Mutating a minibinder against a DinB-like protein

The target is a DinB-like domain-containing protein from Actinomycetota.

Target sequence: MTHEVIDAYKVSGDRFVSIARASSDADMAKVPAENEWNGAFIVHHMADFEIHFAHRILRLLTEENPEIAGYSEDPYPGNLNYAARDWKTSVQLIEATRKTITDVLSRVDEASLSRPGVHSERGAIKLQDIVKSAANHINAHADQLEAALNS

Starting binder: SEEEAALEALEKLLDAIAEAMENGEGIKRRLSERVMRRIAFILRVFPRKSRELEEAYENGEGGMTEEDYEKAYYRLVRTTYEQIEDTLFP

The two are predicted to dock like this:
Amino acid sequence: MTHEVIDAYKVSGDRFVSIARASSDADMAKVPAENEWNGAFIVHHMADFEIHFAHRILRLLTEENPEIAGYSEDPYPGNLNYAARDWKTSVQLIEATRKTITDVLSRVDEASLSRPGVHSERGAIKLQDIVKSAANHINAHADQLEAALNS
Amino acid sequence: SEEEAALEALEKLLDAIAEAMENGEGIKRRLSERVMRRIAFILRVFPRKSRELEEAYENGEGGMTEEDYEKAYYRLVRTTYEQIEDTLFP
């Protein structure tokens, strides 16, 4: 691993997975406050986020200046039935995705981190911006998950 | 400076959120109740992390110099800004 942003991507993923794997069905079901996500919902959101962001990373590595659509997370819990999903499967997806993408990123030239794309709302972006976002985002959810599990 | 830029970026983002809430455009379509609750959580975590960092510095933990503390503080501010932005525009 040769770049700070790739290390952050790996370390943040390891942190989230470690917190989630140490948990139980009972802890995952705890609701911290009215209308707040429980741990299972947080984990499902992160699994769906991982699918989006892994795809973006692959596209930025393989396409010339790809157009990347933003999305809304709001319909996901209802439409994808988060209440019935198995949180352990979501954790496995997050872990496998982070490991796979970290390995891919560790083998690219450093110049590849500057490969450009266009986000529908943010405008011009680089691969490193997406990788950094994935690291920062999962770290925010790791904080949220810790709070939910200990509520 | 890098630290001043990070603080200015956070202030601009908070101003844009406030303007969107008043005018119902732009960022407001991204400010669903769920998104706002997540932003609020990120903002509640910041003071705790800031205090923990300040206390570590004051107690001499890890041999942290004043320069180390300042760099860590502005990294915390920048990370907080980026987490909010990532929440608004996934």

Every structure and every effect on binding described here is computed rather than measured.

Mutant 1. What does Ala18Val, in helix 1, do to the starting binder, our first template?

Result: It is predicted to be harmless, and the template is unchanged. Neither side chain keeps contact with the target, so the extra bulk probably goes unused.

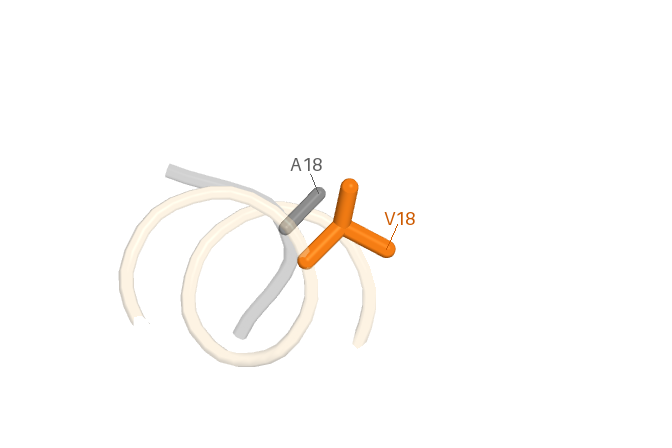
Ala18Val, with the old side chain gray and the new one orange; target residues, blue in close-ups, are too distant to appear. Throughout, dashed lines are the polar contacts of just the one model drawn; only those that persist from model to model count as bonds in the text.

Mutant 2. How do the loop mutations Ser32Ala and Pro90Ala fare alongside Arg37Tyr in helix 2 and Arg78Thr in helix 3?

Result: Predicted affinity is much lower, and the mutant is dropped. It cannot be placed reliably on the target. Ser32 had hydrogen-bonded to target Asp74, while Pro90 lay against target Tyr71 and bonded through its backbone to Arg56 and His119. Disturbing either site could explain the loss.

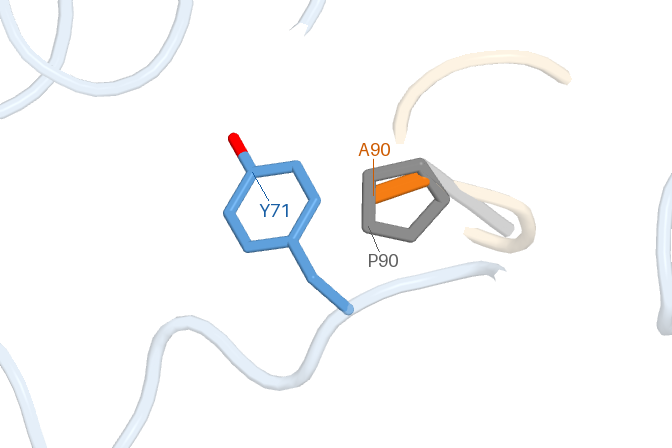
Pro90Ala beside target Tyr71.

Mutant 3. What follows from Arg38Gln and Lys49Arg, both in helix 2?

Result: The pair comes out ahead in the prediction and becomes the template. Arg38 had touched target Trp37, Glu73, His137 and His141, with a salt bridge to Glu73; the smaller, neutral Gln38 instead hydrogen-bonds to target Gln144. Arg49 preserves the salt bridge to target Asp143, despite lying near the target's Arg15. Binder Pro90 now rests against Glu73, perhaps using room the arginine vacated, but neither mutation can be credited alone.

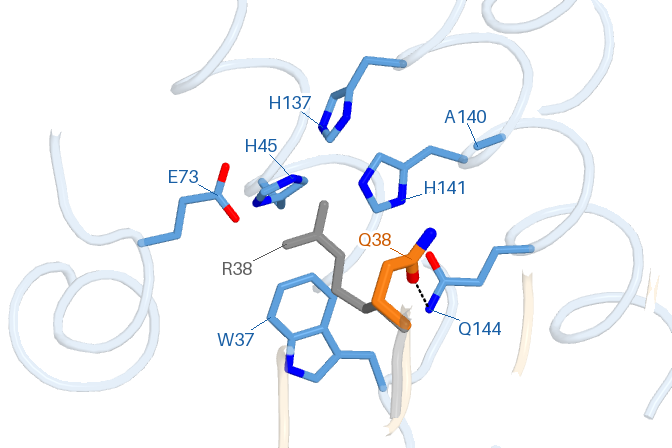
Arg38Gln among target Trp37, Glu73, His141 and Gln144.

Mutant 4. Does Ala16Gly in helix 1 change anything?

Result: Predicted affinity is about the same, so the template stands. Glycine tends to loosen helices, but neither residue engages the target here.

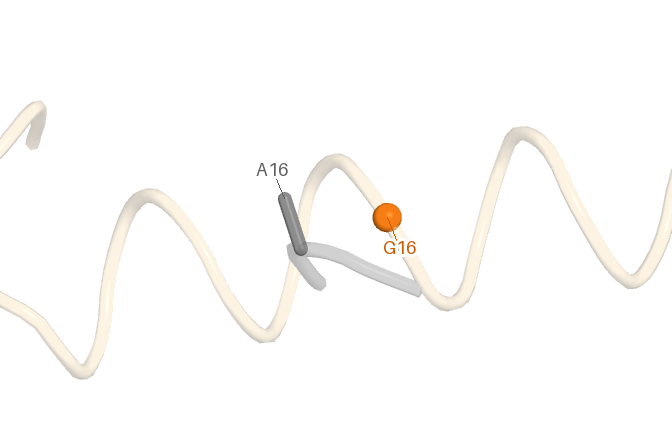
Ala16Gly, with the old binder superimposed on the new pose.

Mutant 5. What is the effect of the loop mutation Arg30Lys?

Result: It is predicted to be harmless but is not adopted. Lysine keeps the charge yet loses the salt bridge to target Glu121, suggesting that this bridge alone contributes little.

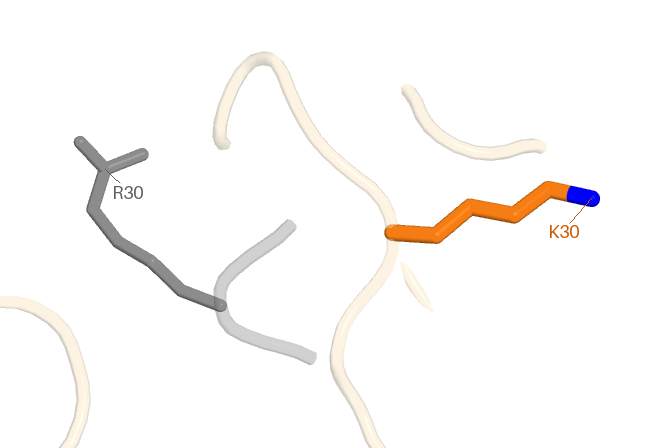
Arg30Lys, with the old binder superimposed on the new pose.

Mutant 6. How does a mutant carrying Glu4Asp, Gly26Asn, Gln38Asp and Arg78Ala compare?

Result: It draws level in the prediction, leaving the template in place. Asp38 maintains the hydrogen bond to target Gln144, so a shorter polar side chain appears to serve. Positions 4 (helix 1), 26 (a loop) and 78 have no lasting target contact in either design.

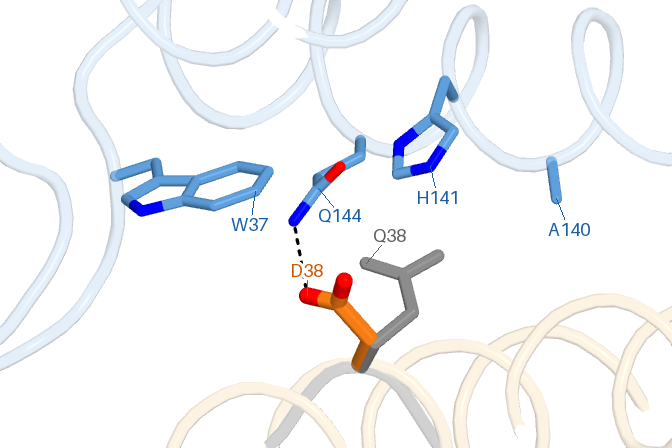
Gln38Asp with target Trp37, Ala140, His141 and Gln144.

Mutant 7. What happens with Ser32Lys and Pro90Phe in the loops?

Result: The pair is predicted to be very harmful and is discarded. No dependable bound structure emerges. Both replacements are bulkier, and may disrupt the serine's hydrogen bond to target Asp74 or the proline's fit against target Tyr71 and Glu73.

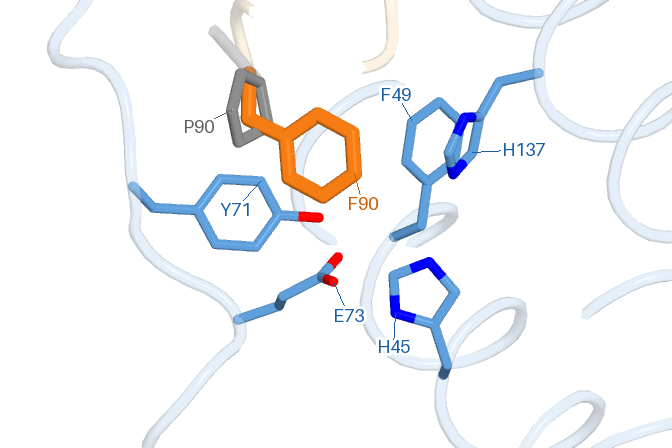
Pro90Phe among target His45, Phe49, Tyr71, Glu73 and His137.

Mutant 8. What about Arg49Met in helix 2 with Glu82Arg in helix 3?

Result: This mutant comes out far behind in the prediction and is dropped. Uncharged Met49 loses the salt bridge to target Asp143. Glu82 had paired with target Lys132 and hydrogen-bonded to Asn136; Arg82 lies against Ser133 and Asn136 but puts a positive charge beside that lysine. Breaking these charge pairs is the likely cause.

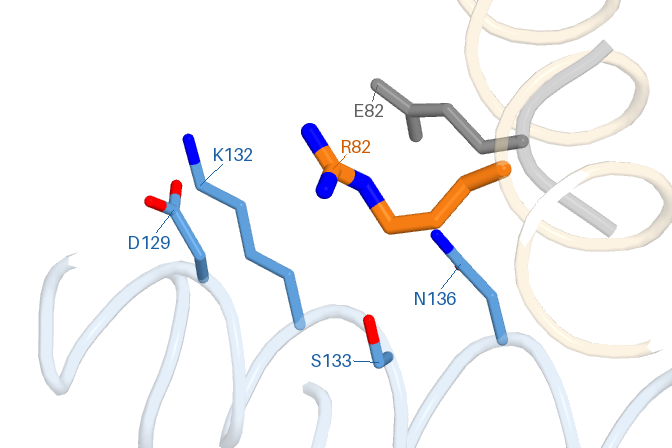
Glu82Arg near target Asp129, Lys132, Ser133 and Asn136.

Mutant 9. How does the binder respond to Glu66Pro in helix 3?

Result: The mutation is predicted to be helpful and joins the template. Neither residue holds a contact with the target, so contacts do not explain the gain. Proline's restricted backbone might influence the binder's own shape.

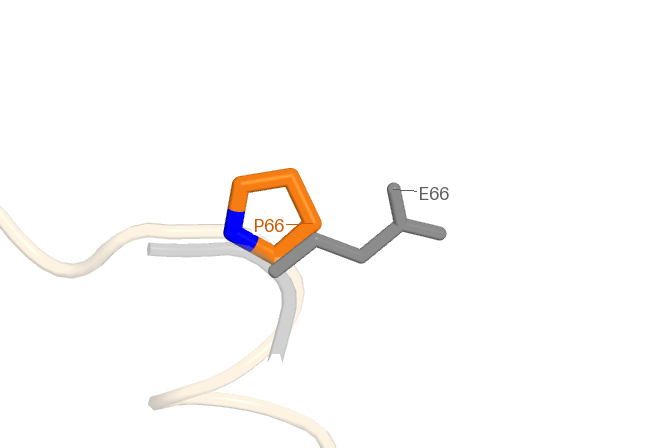
Glu66Pro, with no target residue near enough to draw.

Mutant 10. What comes of combining Glu22Arg in helix 1, Pro47Val and Arg48Gln in helix 2, and Glu85Tyr in helix 3?

Result: Predicted affinity barely moves, and none is kept. Tyr85 still leans on target Arg122 but lacks the glutamate's backbone hydrogen bond; the other mutated positions stay clear of the target. Binder Val45 gains packing against target Asp143, while binder Arg30 lets go of target Tyr71 and Glu121. These shifts may cancel.

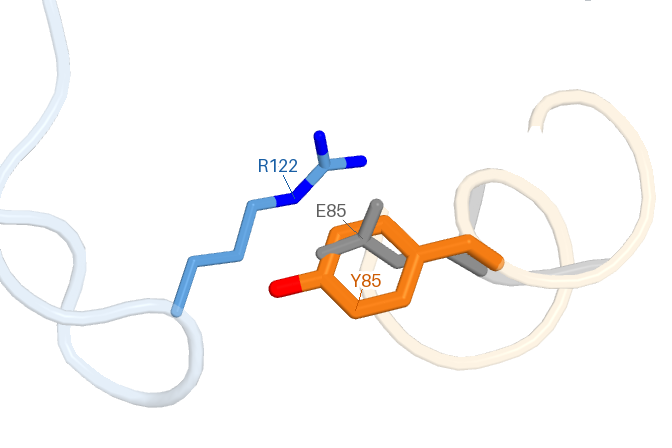
Glu85Tyr beside target Arg122.

Mutant 11. What do Arg37Glu and Phe41Leu in helix 2 do together with Phe89His and Pro90Ser in the C-terminal loop?

Result: Predicted affinity is far lower, so the template stays. The mutant's placement is uncertain, leaving only the old contacts as clues. Arg37 had rested on target Asn35, Phe41 on target Asp143, Gln144 and Ala147, and the terminal pair on target Glu121, Tyr71 and Glu73. Several packing sites probably suffer at once.

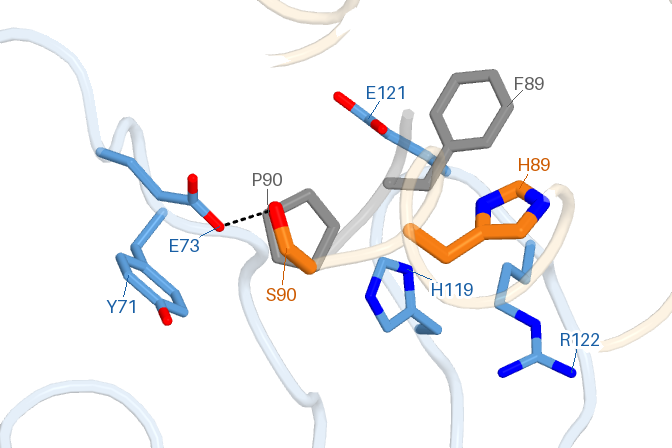
Pro90Ser and Phe89His with target Tyr71, Glu73, His119, Glu121 and Arg122.

Mutant 12. What does Phe89Glu do alone?

Result: It is predicted to be very harmful and is rejected. The backbone still hydrogen-bonds to target Arg122, but a negative charge replaces the ring lying against target Glu121, so repulsion is a plausible cause. Binder Arg30 also loses its bonds to target Tyr71 and Glu121.

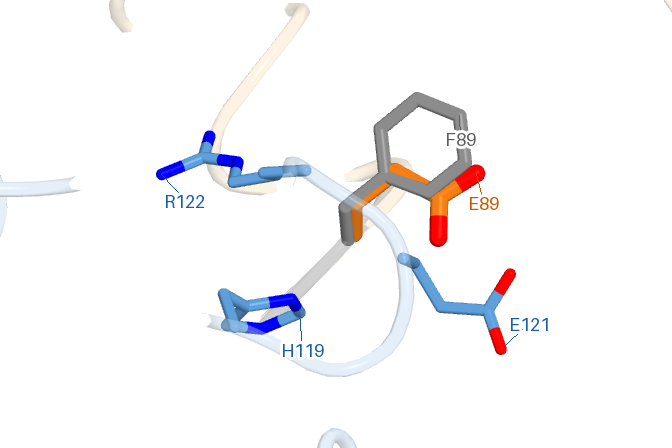
Phe89Glu near target His119, Glu121 and Arg122.

Mutant 13. How does Glu58Lys in helix 2 fare with Glu70Lys, Thr79Ile and Glu85Tyr in helix 3?

Result: Predicted affinity is higher, and all four enter the template. The lysines make no persistent target contact, and Ile79, like the threonine, only grazes target Asn136. Tyr85 again packs against target Arg122 without the backbone bond. Binder Arg29 gains a salt bridge to target Glu121, and binder Val45 meets target Asp143. No single mutation can claim the gain, and Glu85Tyr also appears in the neutral mutant 10.

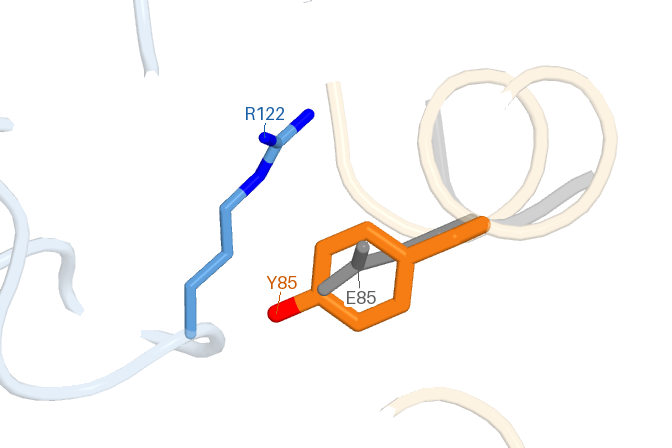
Glu85Tyr next to target Arg122.

Mutant 14. What is the combined effect of Arg34Ala, Arg49Tyr, Gln83Trp and Phe89Asp?

Result: The set comes out far behind in the prediction and is discarded. Its bound arrangement is unresolved. In the template, Arg34 in helix 2 lies on target Trp37, Arg49 pairs with target Asp143, and Gln83 in helix 3 fits against target Asn136 and Ala140, bonding to the Asn136 backbone. Tryptophan may be too large there, and Asp89 may repeat the charge problem suspected for Glu89.

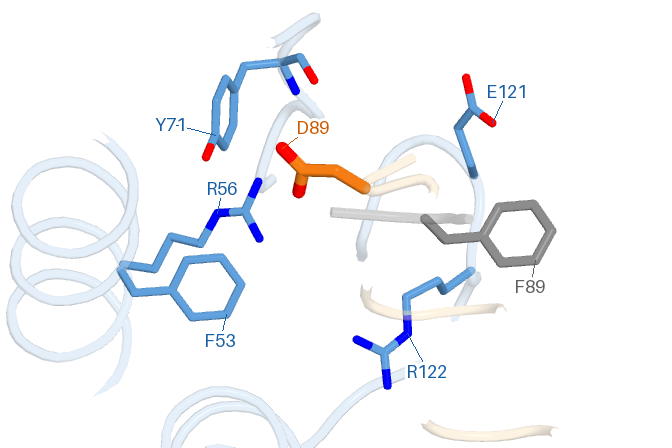
Phe89Asp among target Phe53, Arg56, Tyr71, Glu121 and Arg122.

Mutant 15. Where do Glu33Ile, Arg34Asn and Arg37His in helix 2, plus Glu82Asp, leave the binder?

Result: Predicted affinity is lower, and the template is retained. Ile33 loses a glancing contact with target Asn35, His37 keeps its packing there, and Asn34 adds a hydrogen bond to target Trp37. Asp82 preserves the salt bridge to target Lys132 but loses the packing against it and the bond to Asn136. Its shorter reach may be responsible, though the effects are not separated.

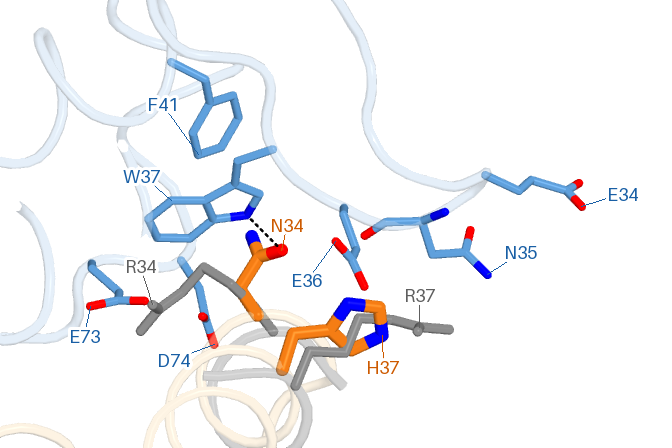
Arg34Asn and Arg37His near target Asn35, Trp37, Glu73 and Asp74.

Mutant 16. What happens when Arg34Tyr, Arg37Lys, Phe41His and Glu82Gly are made together?

Result: They are predicted to be very harmful and are not kept. Tyr34 spreads over target Trp37, Phe41, Glu73, Asp74 and Pro77 and hydrogen-bonds to His45. However, Lys37 only brushes target Asn35, His41 trades target Asp143 and Ala147 for Glu36, and Gly82 loses target Lys132 and Asn136 entirely. The losses apparently outweigh the tyrosine's new contacts.

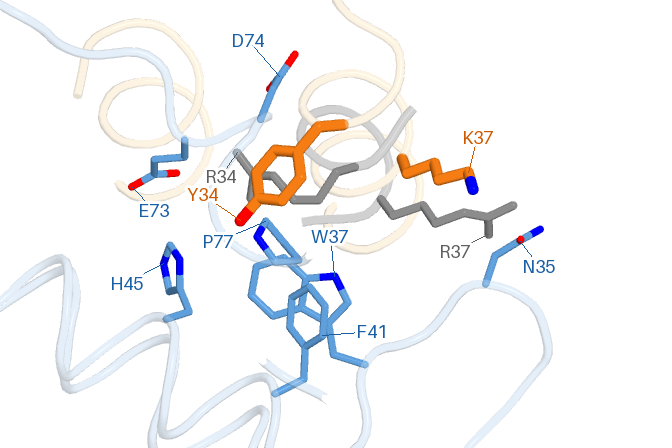
Arg34Tyr and Arg37Lys with target Asn35, Trp37, Phe41, His45 and Pro77.

Mutant 17. How does Glu22Arg behave by itself?

Result: It comes out behind in the prediction and is dropped. Position 22 remains off the interface, yet binder Arg29 and Arg30 both lose their salt bridges to target Glu121. The effect is presumably indirect and dependent on context, since mutant 10 carries this mutation without a net cost.

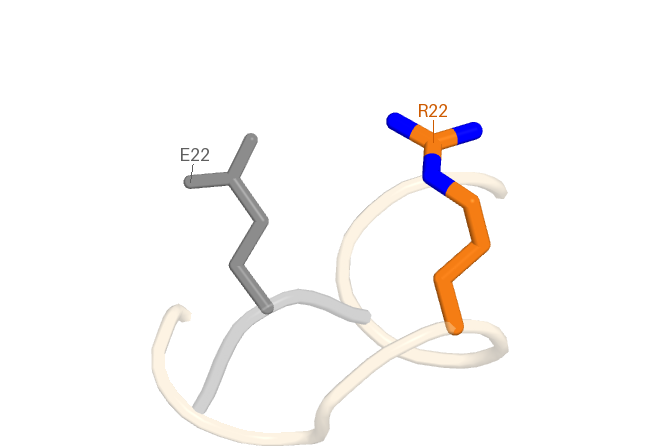
Glu22Arg, with the old binder superimposed on the new pose.

Mutant 18. What does Val35Ala in helix 2 do when paired with Pro90Phe?

Result: Predicted affinity is much lower, so the template stands. Position 35 merely shifts a faint contact from target Asp74 to Glu73. Phe90 keeps the proline's contacts and adds target His45 and His137, while binder Val45 leaves target Asp143. The contacts do not readily explain so large a loss; the bigger ring might strain the fit.

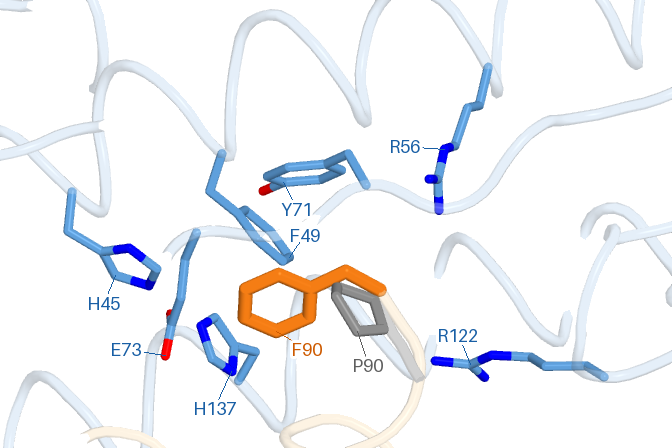
Pro90Phe among target His45, Arg56, Tyr71, Glu73 and His137.

The best design is mutant 13, with much higher predicted affinity than the start. It carries Arg38Gln, Lys49Arg, Glu58Lys, Glu66Pro, Glu70Lys, Thr79Ile and Glu85Tyr, and its interface is modelled with confidence.

Final binder: SEEEAALEALEKLLDAIAEAMENGEGIKRRLSERVMRQIAFILRVFPRRSRELEEAYKNGEGGMTPEDYKKAYYRLVRITYEQIYDTLFP

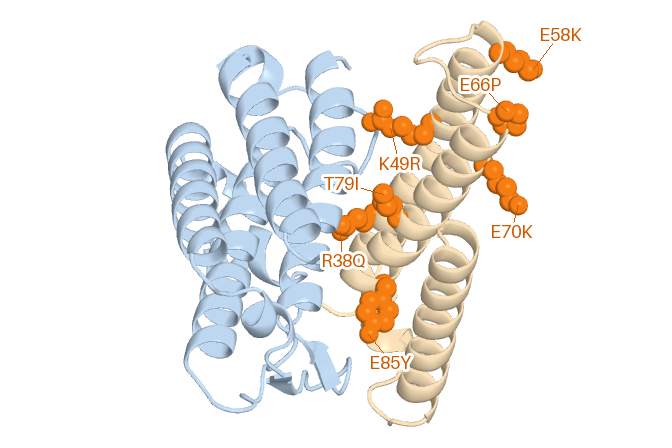
The final complex, with the target pale blue, the binder pale orange and side chains that differ from the start as orange spheres.

The predictions favor a binder ending in Phe89 and Pro90, with backbone bonds to target Arg122, Arg56 and His119 and the compact proline against Tyr71 and Glu73. In helix 3 they favor acids facing the target's basic residues, Glu82 at Lys132 and Asp86 at Arg122, with polar Gln83 against target Asn136. In helix 2 they favor a modest polar side chain at 38, Phe41 against target Asp143, Gln144 and Ala147, and a positive charge at 49. Binder Ser32 bonds to target Asp74, and Arg29 and Arg30 pair with target Glu121, although position 30 tolerates lysine. Away from the interface, Pro66 and Glu22 are preferred.

The predictions disfavor an acid at binder position 89, and every mutant that replaces Pro90 or Glu82 falls behind, though those replacements always come with other mutations. Keeping these anchors appears to matter more than adding contacts with larger rings.